# Binding LSm3: which substitutions make a better minibinder?

The target is probable U6 snRNA-associated Sm-like protein LSm3, from Eimeriidae.

Target sequence: MKTAQVLQEPLDIARLSMEGPVFVKCRGERQLKGTLHAYDVHLNLVLADAEETVTVVDETTNKLSKTVRKMPLIFVRGDAVVLLSPLEA

Starting binder, the first reference: DDVEVDSDEELLAELKKYASRRENGEFSGELEREFIKVMRFFFRRHYSEEDFRNVLSVYQAASKSPEQARRLYLRLARYLIKIVEAALA

Backbone model:
């Protein structure tokens, strides 16, 4: 029985997360947090007040290395998006 | 006679002018085209021409009506004001 909308499709998540905080997992161990300001049907995104985290493992020491960058506005190509989810805030 | 925006102070003034006109209820295609020109100056100064095209394309694709586009542009203008104010600080 279909009585409620299932919130598992990326475009439904984007539509419902407009103007709110989101988490975006991208290819290349790249993650973004920010306010979803705009999106299109190809999951191209514009994030505001964004924070980008890039994580790599140093194979010599097995240490995690993180680079965190803050960007007031960022365009994210839809083909780079692996996961889009709302942040609980 | 051409309007030149070549400083963050001038850019901020133009962004605030747009936001004020919208907050006073002004609606027109002419005002919208004026904002897109200001938006282009912002991206050429702080990001790139390519970023301008990408971001504009998302907003145009995200809107299914002029009213929705107007709301998105006003919110974008407010974010751009925040960015320019931080650059001047």
């Amino acid at each position: 029985m279909k009585t409620a909308q299932v919130l598992q499709e990326p475009l439904d998540i984007a539509r419902l997360s407009m103007e709110g905080p989101v988490f975006v997992k991208c290819r290349g161990e790249r993650q973004l947090k920010g306010t979803l300001h705009a999106y299109d049907v190809h999951l191209n995104l514009v994030l505001a007040d964004a924070e980008e985290t890039v994580t790599v493992v140093d194979e010599t020491t097995n240490k995690l290395s993180k680079t965190v960058r803050k960007m007031p506005l960022i365009f994210v190509r839809g083909d780079a998006v692996v996961l889009l989810s709302p942040l609980e805030a | 006679d051409d309007v030149e925006v070549d400083s963050d102070e001038e850019l901020l003034a133009e962004l605030k002018k747009y936001a004020s006109r919208r907050e006073n209820g002004e609606f027109s295609g002419e005002l919208e085209r004026e904002f897109i020109k200001v938006m282009r100056f912002f991206f050429r100064r702080h990001y790139s021409e390519e970023d301008f095209r990408n971001v504009l394309s998302v907003y145009q694709a995200a809107s299914k009506s002029p009213e929705q586009a107007r709301r998105l542009y006003l919110r974008l203008a407010r974010y751009l004001i925040k960015i320019v104010e931080a650059a001047l600080a």

Every structure and every gain, loss or neutral effect described here is a computed estimate, not a measurement.

## V58→Y and I83→L

**Problem:** In the reference, binder V58 (helix 3) sits against target A38, Y39, V46 and F75, while binder I83 (helix 4) rests on target P72. What happens when V58→Y and I83→L are made together?

**Solution:** The variant is much less likely to bind, by the model, and the reference stays. The model settles on no reliable placement, so there are no new contacts to read. Tyrosine is far bulkier than valine and may crowd the spot among four target residues, but the pair was not separated.

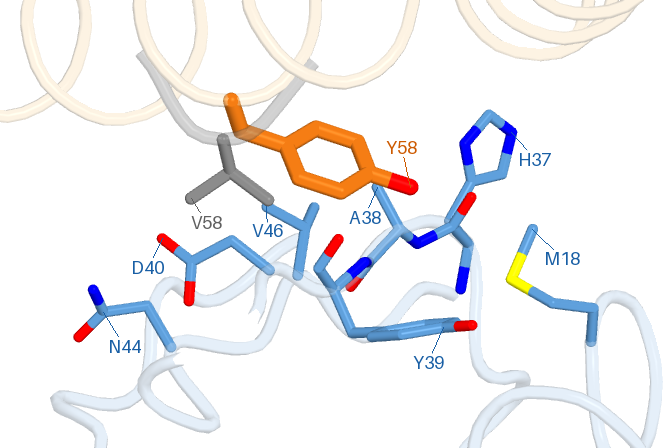
Close-up of V58→Y laid onto the earlier design's pose, with the old side chain gray, the new one orange and target residues blue, including A38, Y39 and V46. These views use one predicted model apiece and draw its polar contacts as dashes; the description keeps to bonds found in a majority of the models.

## F43→L, V55→A and L80→M

**Problem:** Binder F43 (helix 2) lies on target L73, V55 (helix 3) covers target V46, and L80 (helix 4) makes only slight contact with L73. How does the variant F43→L, V55→A, L80→M fare?

**Solution:** It is computed to be strongly unfavorable, and the reference is kept. Again the binder has no dependable predicted position. The likely reason is lost greasy surface, since leucine lacks phenylalanine's ring and alanine is smaller than valine. Which substitution matters most is unknown.

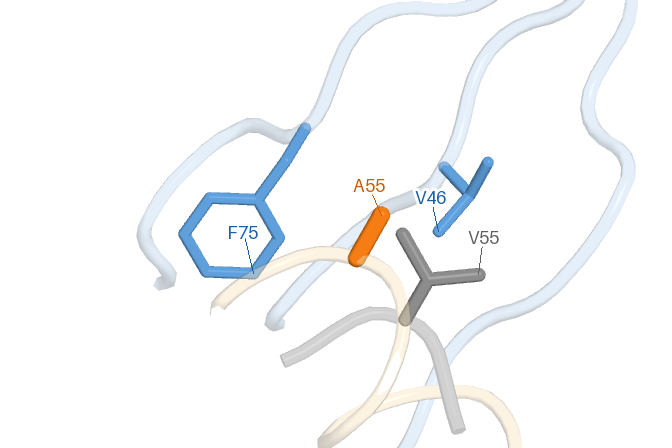
Close-up of V55→A with target V46 and F75.

## G29→P

**Problem:** Binder G29, in helix 2, has no steady contact with the target. Does G29→P change anything?

**Solution:** This substitution is predicted to be harmless, with no real change, so it is not carried forward. P29 touches no target residue either. Elsewhere, binder Y79 shifts from target H37 to D49, forming hydrogen bonds with that residue's side chain and backbone. Those new bonds bring no predicted gain.

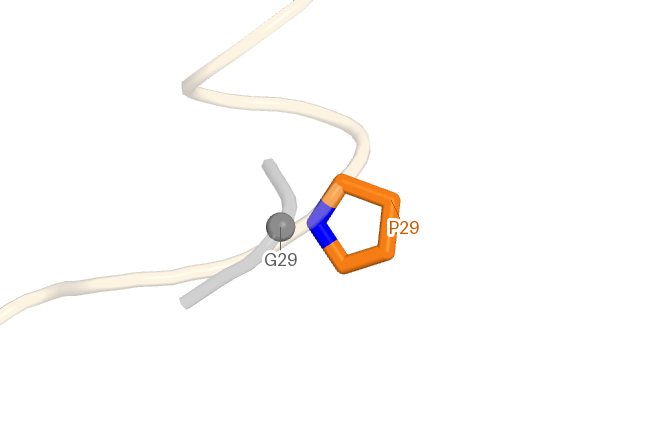
Close-up of G29→P, where no target residue is close enough to be drawn.

## Y59→F, A62→I and R75→A

**Problem:** Binder Y59 (helix 3) hydrogen-bonds to target H37 and lies against H37, A38 and V46. A62, also in helix 3, grazes target Y39. R75 (helix 4) forms a salt bridge with target E19 and lies along E19 and H37. What follows from Y59→F, A62→I and R75→A together?

**Solution:** The modelled interface deteriorates badly, and the reference remains. No trustworthy pose emerges. Phenylalanine has no hydroxyl and alanine has no charge, so the polar links to H37 and E19 are probably lost. The three effects cannot be told apart here.

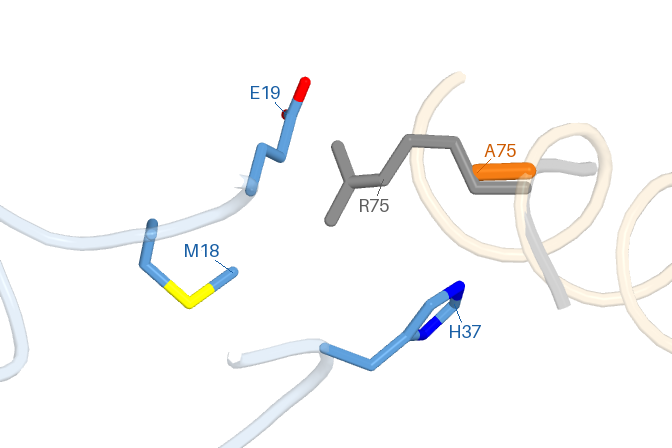
Close-up of R75→A laid onto the earlier design's pose, with target M18, E19 and H37.

## N54→G and A62→S

**Problem:** Binder N54 (helix 3) rests on target F75, and A62 lightly touches target Y39. What do N54→G and A62→S do as a pair?

**Solution:** The pair is predicted to be harmful, so the reference is unchanged. G54 keeps only a faint contact with F75, while S62 now meets target A38. Binder V55 gains F75, V58 gains target N44, and R75 gains a hydrogen bond to H37 but no longer lies against E19. Glycine has no side chain to cover F75, which may explain the loss, though the serine could contribute.

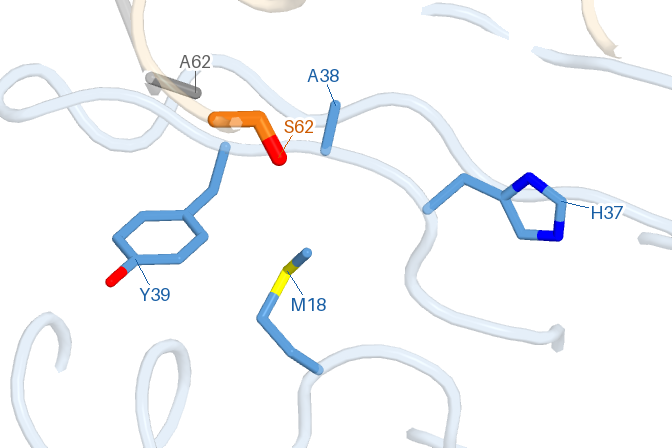
Close-up of A62→S with target M18, H37, A38 and Y39.

## Y47→F and V58→L

**Problem:** The side chain of binder Y47 (helix 2) hydrogen-bonds to the backbone of target L73. V58 touches target A38, Y39, V46 and F75. How does the variant Y47→F, V58→L compare?

**Solution:** By the model, it is far less likely to bind, and the reference holds. The predicted placement is not reliable enough to give contacts. Phenylalanine cannot make tyrosine's hydroxyl hydrogen bond, a plausible cause, but the larger leucine at 58 may matter as well.

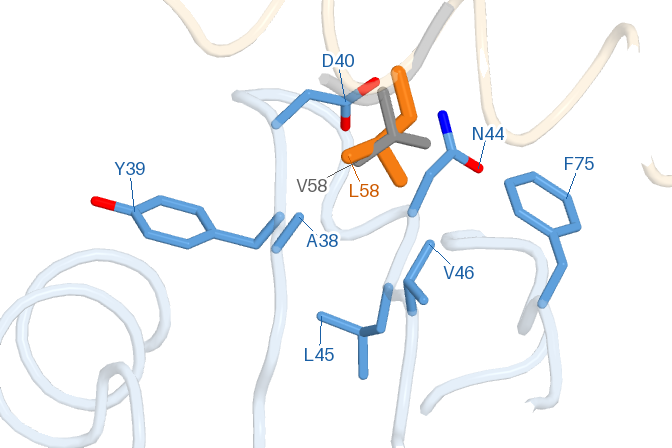
Close-up of V58→L with target residues including A38, Y39, V46 and F75.

## A62→F

**Problem:** Binder A62 has just a light contact with target Y39. Does the much larger side chain of A62→F help?

**Solution:** The outcome is about level, and the substitution is not kept. F62 reaches target M18 and Y39, V58 also meets N44, and Y79 hydrogen-bonds to the side chain and backbone of D49. The contacts do not explain why these additions bring no predicted benefit.

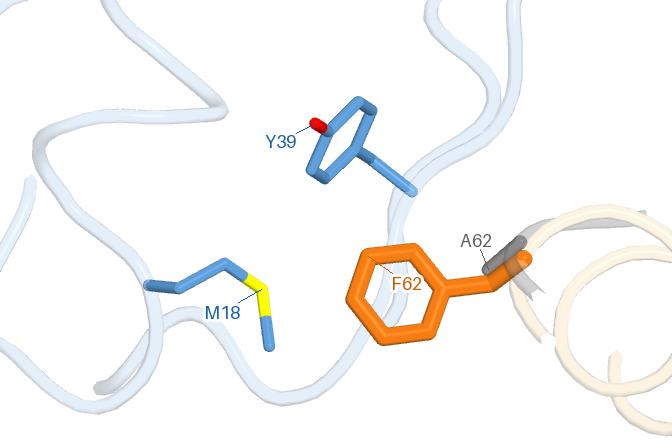
Close-up of A62→F with target M18 and Y39.

## L76→F

**Problem:** Binder L76 (helix 4) only brushes target H37 and L73. What does L76→F do?

**Solution:** It is predicted to be harmless, leaving the reference as it was. F76 settles more fully against L73. Both side chains are large and greasy, which probably explains why the exchange is tolerated.

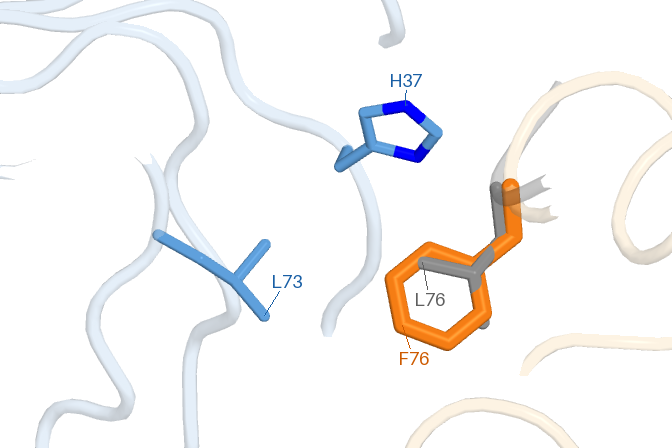
Close-up of L76→F with target H37 and L73.

## N54→D

**Problem:** Binder N54 rests on target F75. Can N54→D, which adds a negative charge at nearly the same size, take its place?

**Solution:** The variant comes out about even with the reference, which is retained. D54 still rests on F75. V58 gains N44, Y79 gains hydrogen bonds to D49's side chain and backbone, and Y59 no longer lies against H37. Similar size may be what preserves the contact with F75.

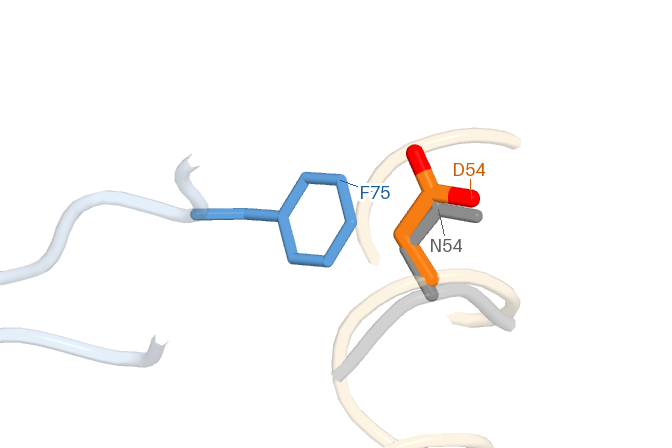
Close-up of N54→D with target F75.

## Y79→K and L80→M

**Problem:** Binder Y79 (helix 4) lies against target H37 and A48, and neighboring L80 touches L73 only slightly. What is the effect of Y79→K with L80→M?

**Solution:** The pair is computed to be favorable, so both substitutions enter the new reference. K79 forms a salt bridge with target D49 and rests on P72, while M80 has no steady contact. V58 gains N44, L76 gains L73, and Y59 loses its contact with H37. A positive lysine facing a negative aspartate is the likeliest reason, though L80→M was not tested apart from it.

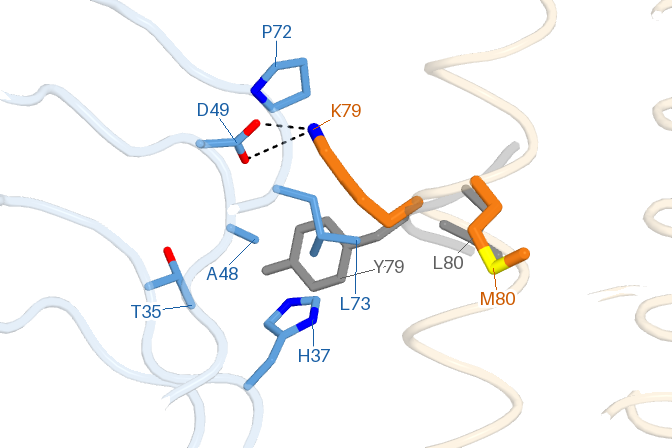
Close-up of Y79→K and L80→M with target residues including H37, D49, P72 and L73.

## S57→A

**Problem:** Binder S57, in helix 3, has no steady target contact. Does S57→A matter?

**Solution:** Yes: the variant is more likely to bind, by the model, and A57 joins the reference. Yet A57 also touches nothing on the target, so contacts do not explain the gain. Alanine generally suits helices better than serine, which may be the reason.

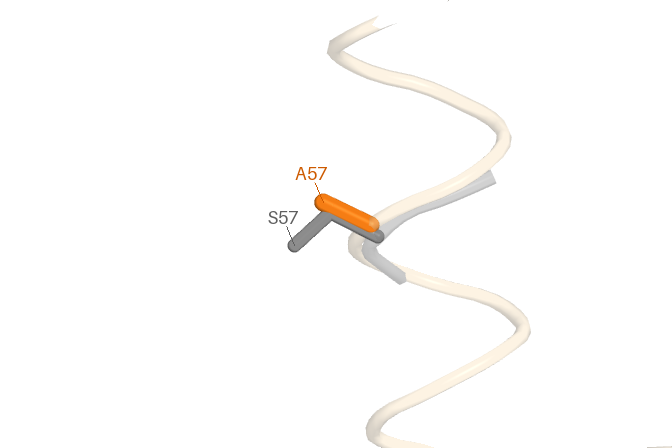
Close-up of S57→A, where no target residue is close enough to be drawn.

## R75→G

**Problem:** Binder R75 pairs its charge with target E19 and lies against E19 and H37. What does R75→G do on its own?

**Solution:** The substitution is computed to be unfavorable, and the reference keeps its arginine. G75 has only a trace of contact with H37, although Y59 gains a hydrogen bond to that residue. Losing the positive charge opposite E19 is the probable cause, and here no other substitution shares the blame.

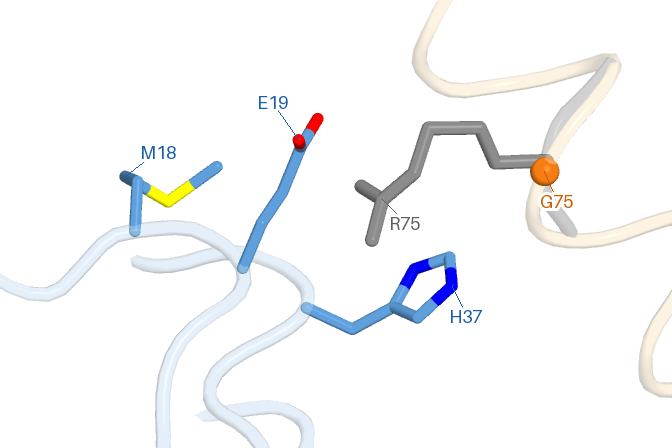
Close-up of R75→G with target M18, E19 and H37.

## S63→N, L72→A and K79→R

**Problem:** Binder S63, in a loop, has no steady target contact. L72 (helix 4) grazes target M18 and H37. K79 forms the salt bridge with D49 and lies against H37, A48 and P72. How do S63→N, L72→A and K79→R fare together?

**Solution:** The modelled interface deteriorates, so none is adopted. R79 keeps the salt bridge and its contacts with H37 and A48 but loses P72. A72 and N63 have no steady contact. The lost contacts at 72 and 79 may contribute, but their shares are unresolved.

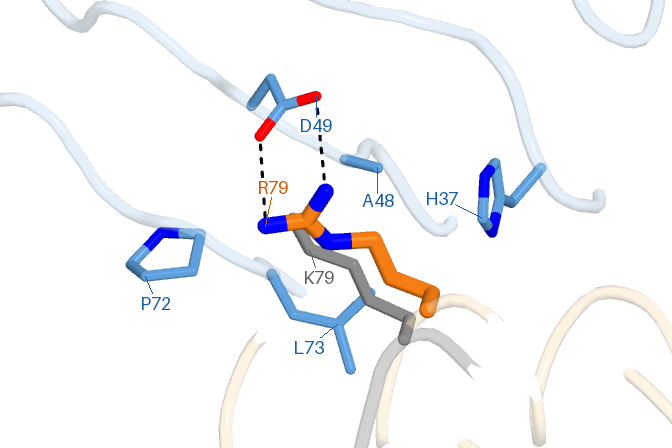
Close-up of K79→R with target residues including H37, A48, D49 and P72.

## E4→Y, R22→M and L56→A

**Problem:** Binder E4 (a loop), R22 (helix 1) and L56 (helix 3) all lack steady target contacts. Can E4→Y, R22→M and L56→A still shift the outcome?

**Solution:** The trio is predicted to be helpful, and all three substitutions pass into the reference. None of the new residues touches the target steadily, so the contacts give no explanation and no one substitution can be credited.

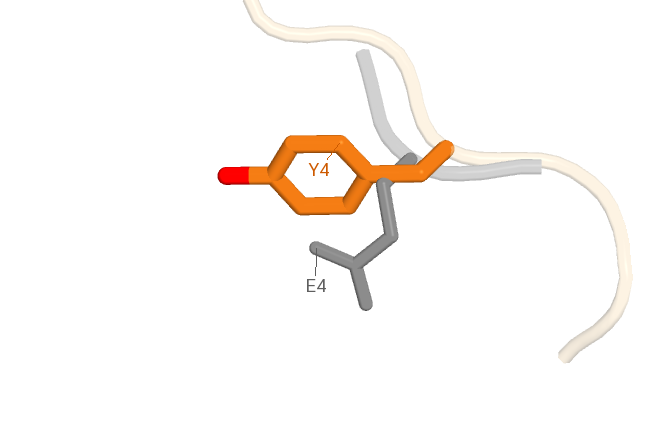
Close-up of E4→Y, where no target residue is close enough to be drawn.

## V58→M, Y59→V and R75→Y

**Problem:** Binder V58 still sits among target A38, Y39, V46 and F75, and Y59 covers A38 and V46. R75 has its salt bridge with E19, a hydrogen bond to H37 and contact with both. What happens with V58→M, Y59→V and R75→Y?

**Solution:** A large predicted loss follows, and the reference stands. The model offers no pose it can support. Tyrosine at 75 cannot supply arginine's positive charge to E19, a likely part of the damage, but the three substitutions remain entangled.

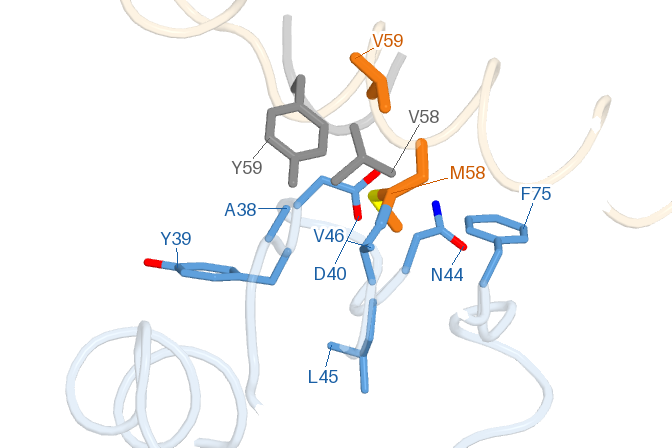
Close-up of V58→M and Y59→V with target residues including A38, Y39, V46 and F75.

## A61→D and L76→M

**Problem:** Binder A61 (helix 3) lightly touches target D40, and L76 lies on L73. How does the variant A61→D, L76→M compare?

**Solution:** It is predicted to be harmful, and the reference is kept. D61 sits against D40, M76 stays on L73, and R75 gains a hydrogen bond to the backbone of H37. Two negative charges close together probably repel, though the methionine is not cleared.

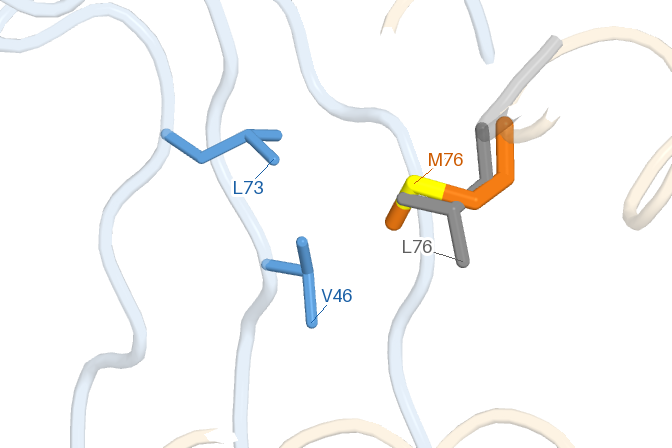
Close-up of L76→M with target V46 and L73.

## The overall best

The best design is the reference carrying Y79→K, L80→M, S57→A, E4→Y, R22→M and L56→A. By the model, it is much more likely to bind than the starting binder.

Final binder sequence: DDVYVDSDEELLAELKKYASRMENGEFSGELEREFIKVMRFFFRRHYSEEDFRNVAAVYQAASKSPEQARRLYLRLARKMIKIVEAALA

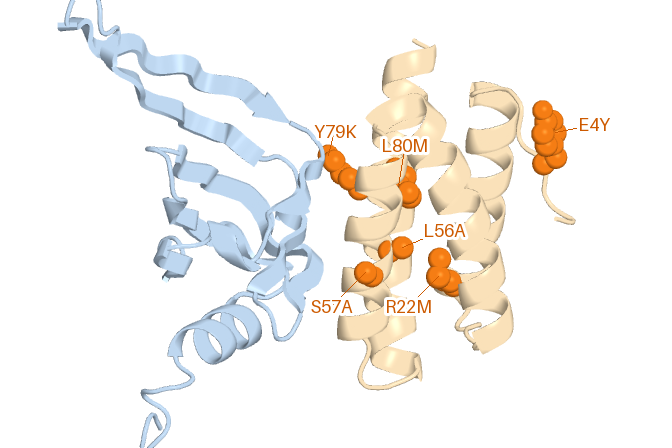
The whole final complex, with the target pale blue, the binder pale orange and the side chains that differ from the start shown as orange spheres.

## What this target wants from a binder

The predictions favor a greasy core flanked by positive charge. At its center, binder V58 meets target A38, Y39, V46 and F75. Tyrosine, leucine and methionine there all appear in variants with large predicted losses, always in company, so keeping the compact valine is the cautious choice. V55 on V46, F43 on L73 and I83 on P72 are also best left alone, on similarly shared evidence. Position 76 needs a large greasy side chain on L73: leucine and phenylalanine come out level.

Charge matters at the edges. R75 opposite target E19 has the clearest support, because glycine alone is unfavorable. Lysine at 79 suits target D49, although its gain came with L80→M. Tyrosine at 47 and 59 is worth keeping, since its replacements appear only in losing combinations.

At 54, asparagine and aspartate perform alike, while glycine belongs to a losing pair. At 62, alanine and phenylalanine are level, so filling space does not guarantee a gain. Avoid negative charge near target D40, a sensible caution not tested alone. Finally, look beyond the interface: S57→A is favorable without touching the target.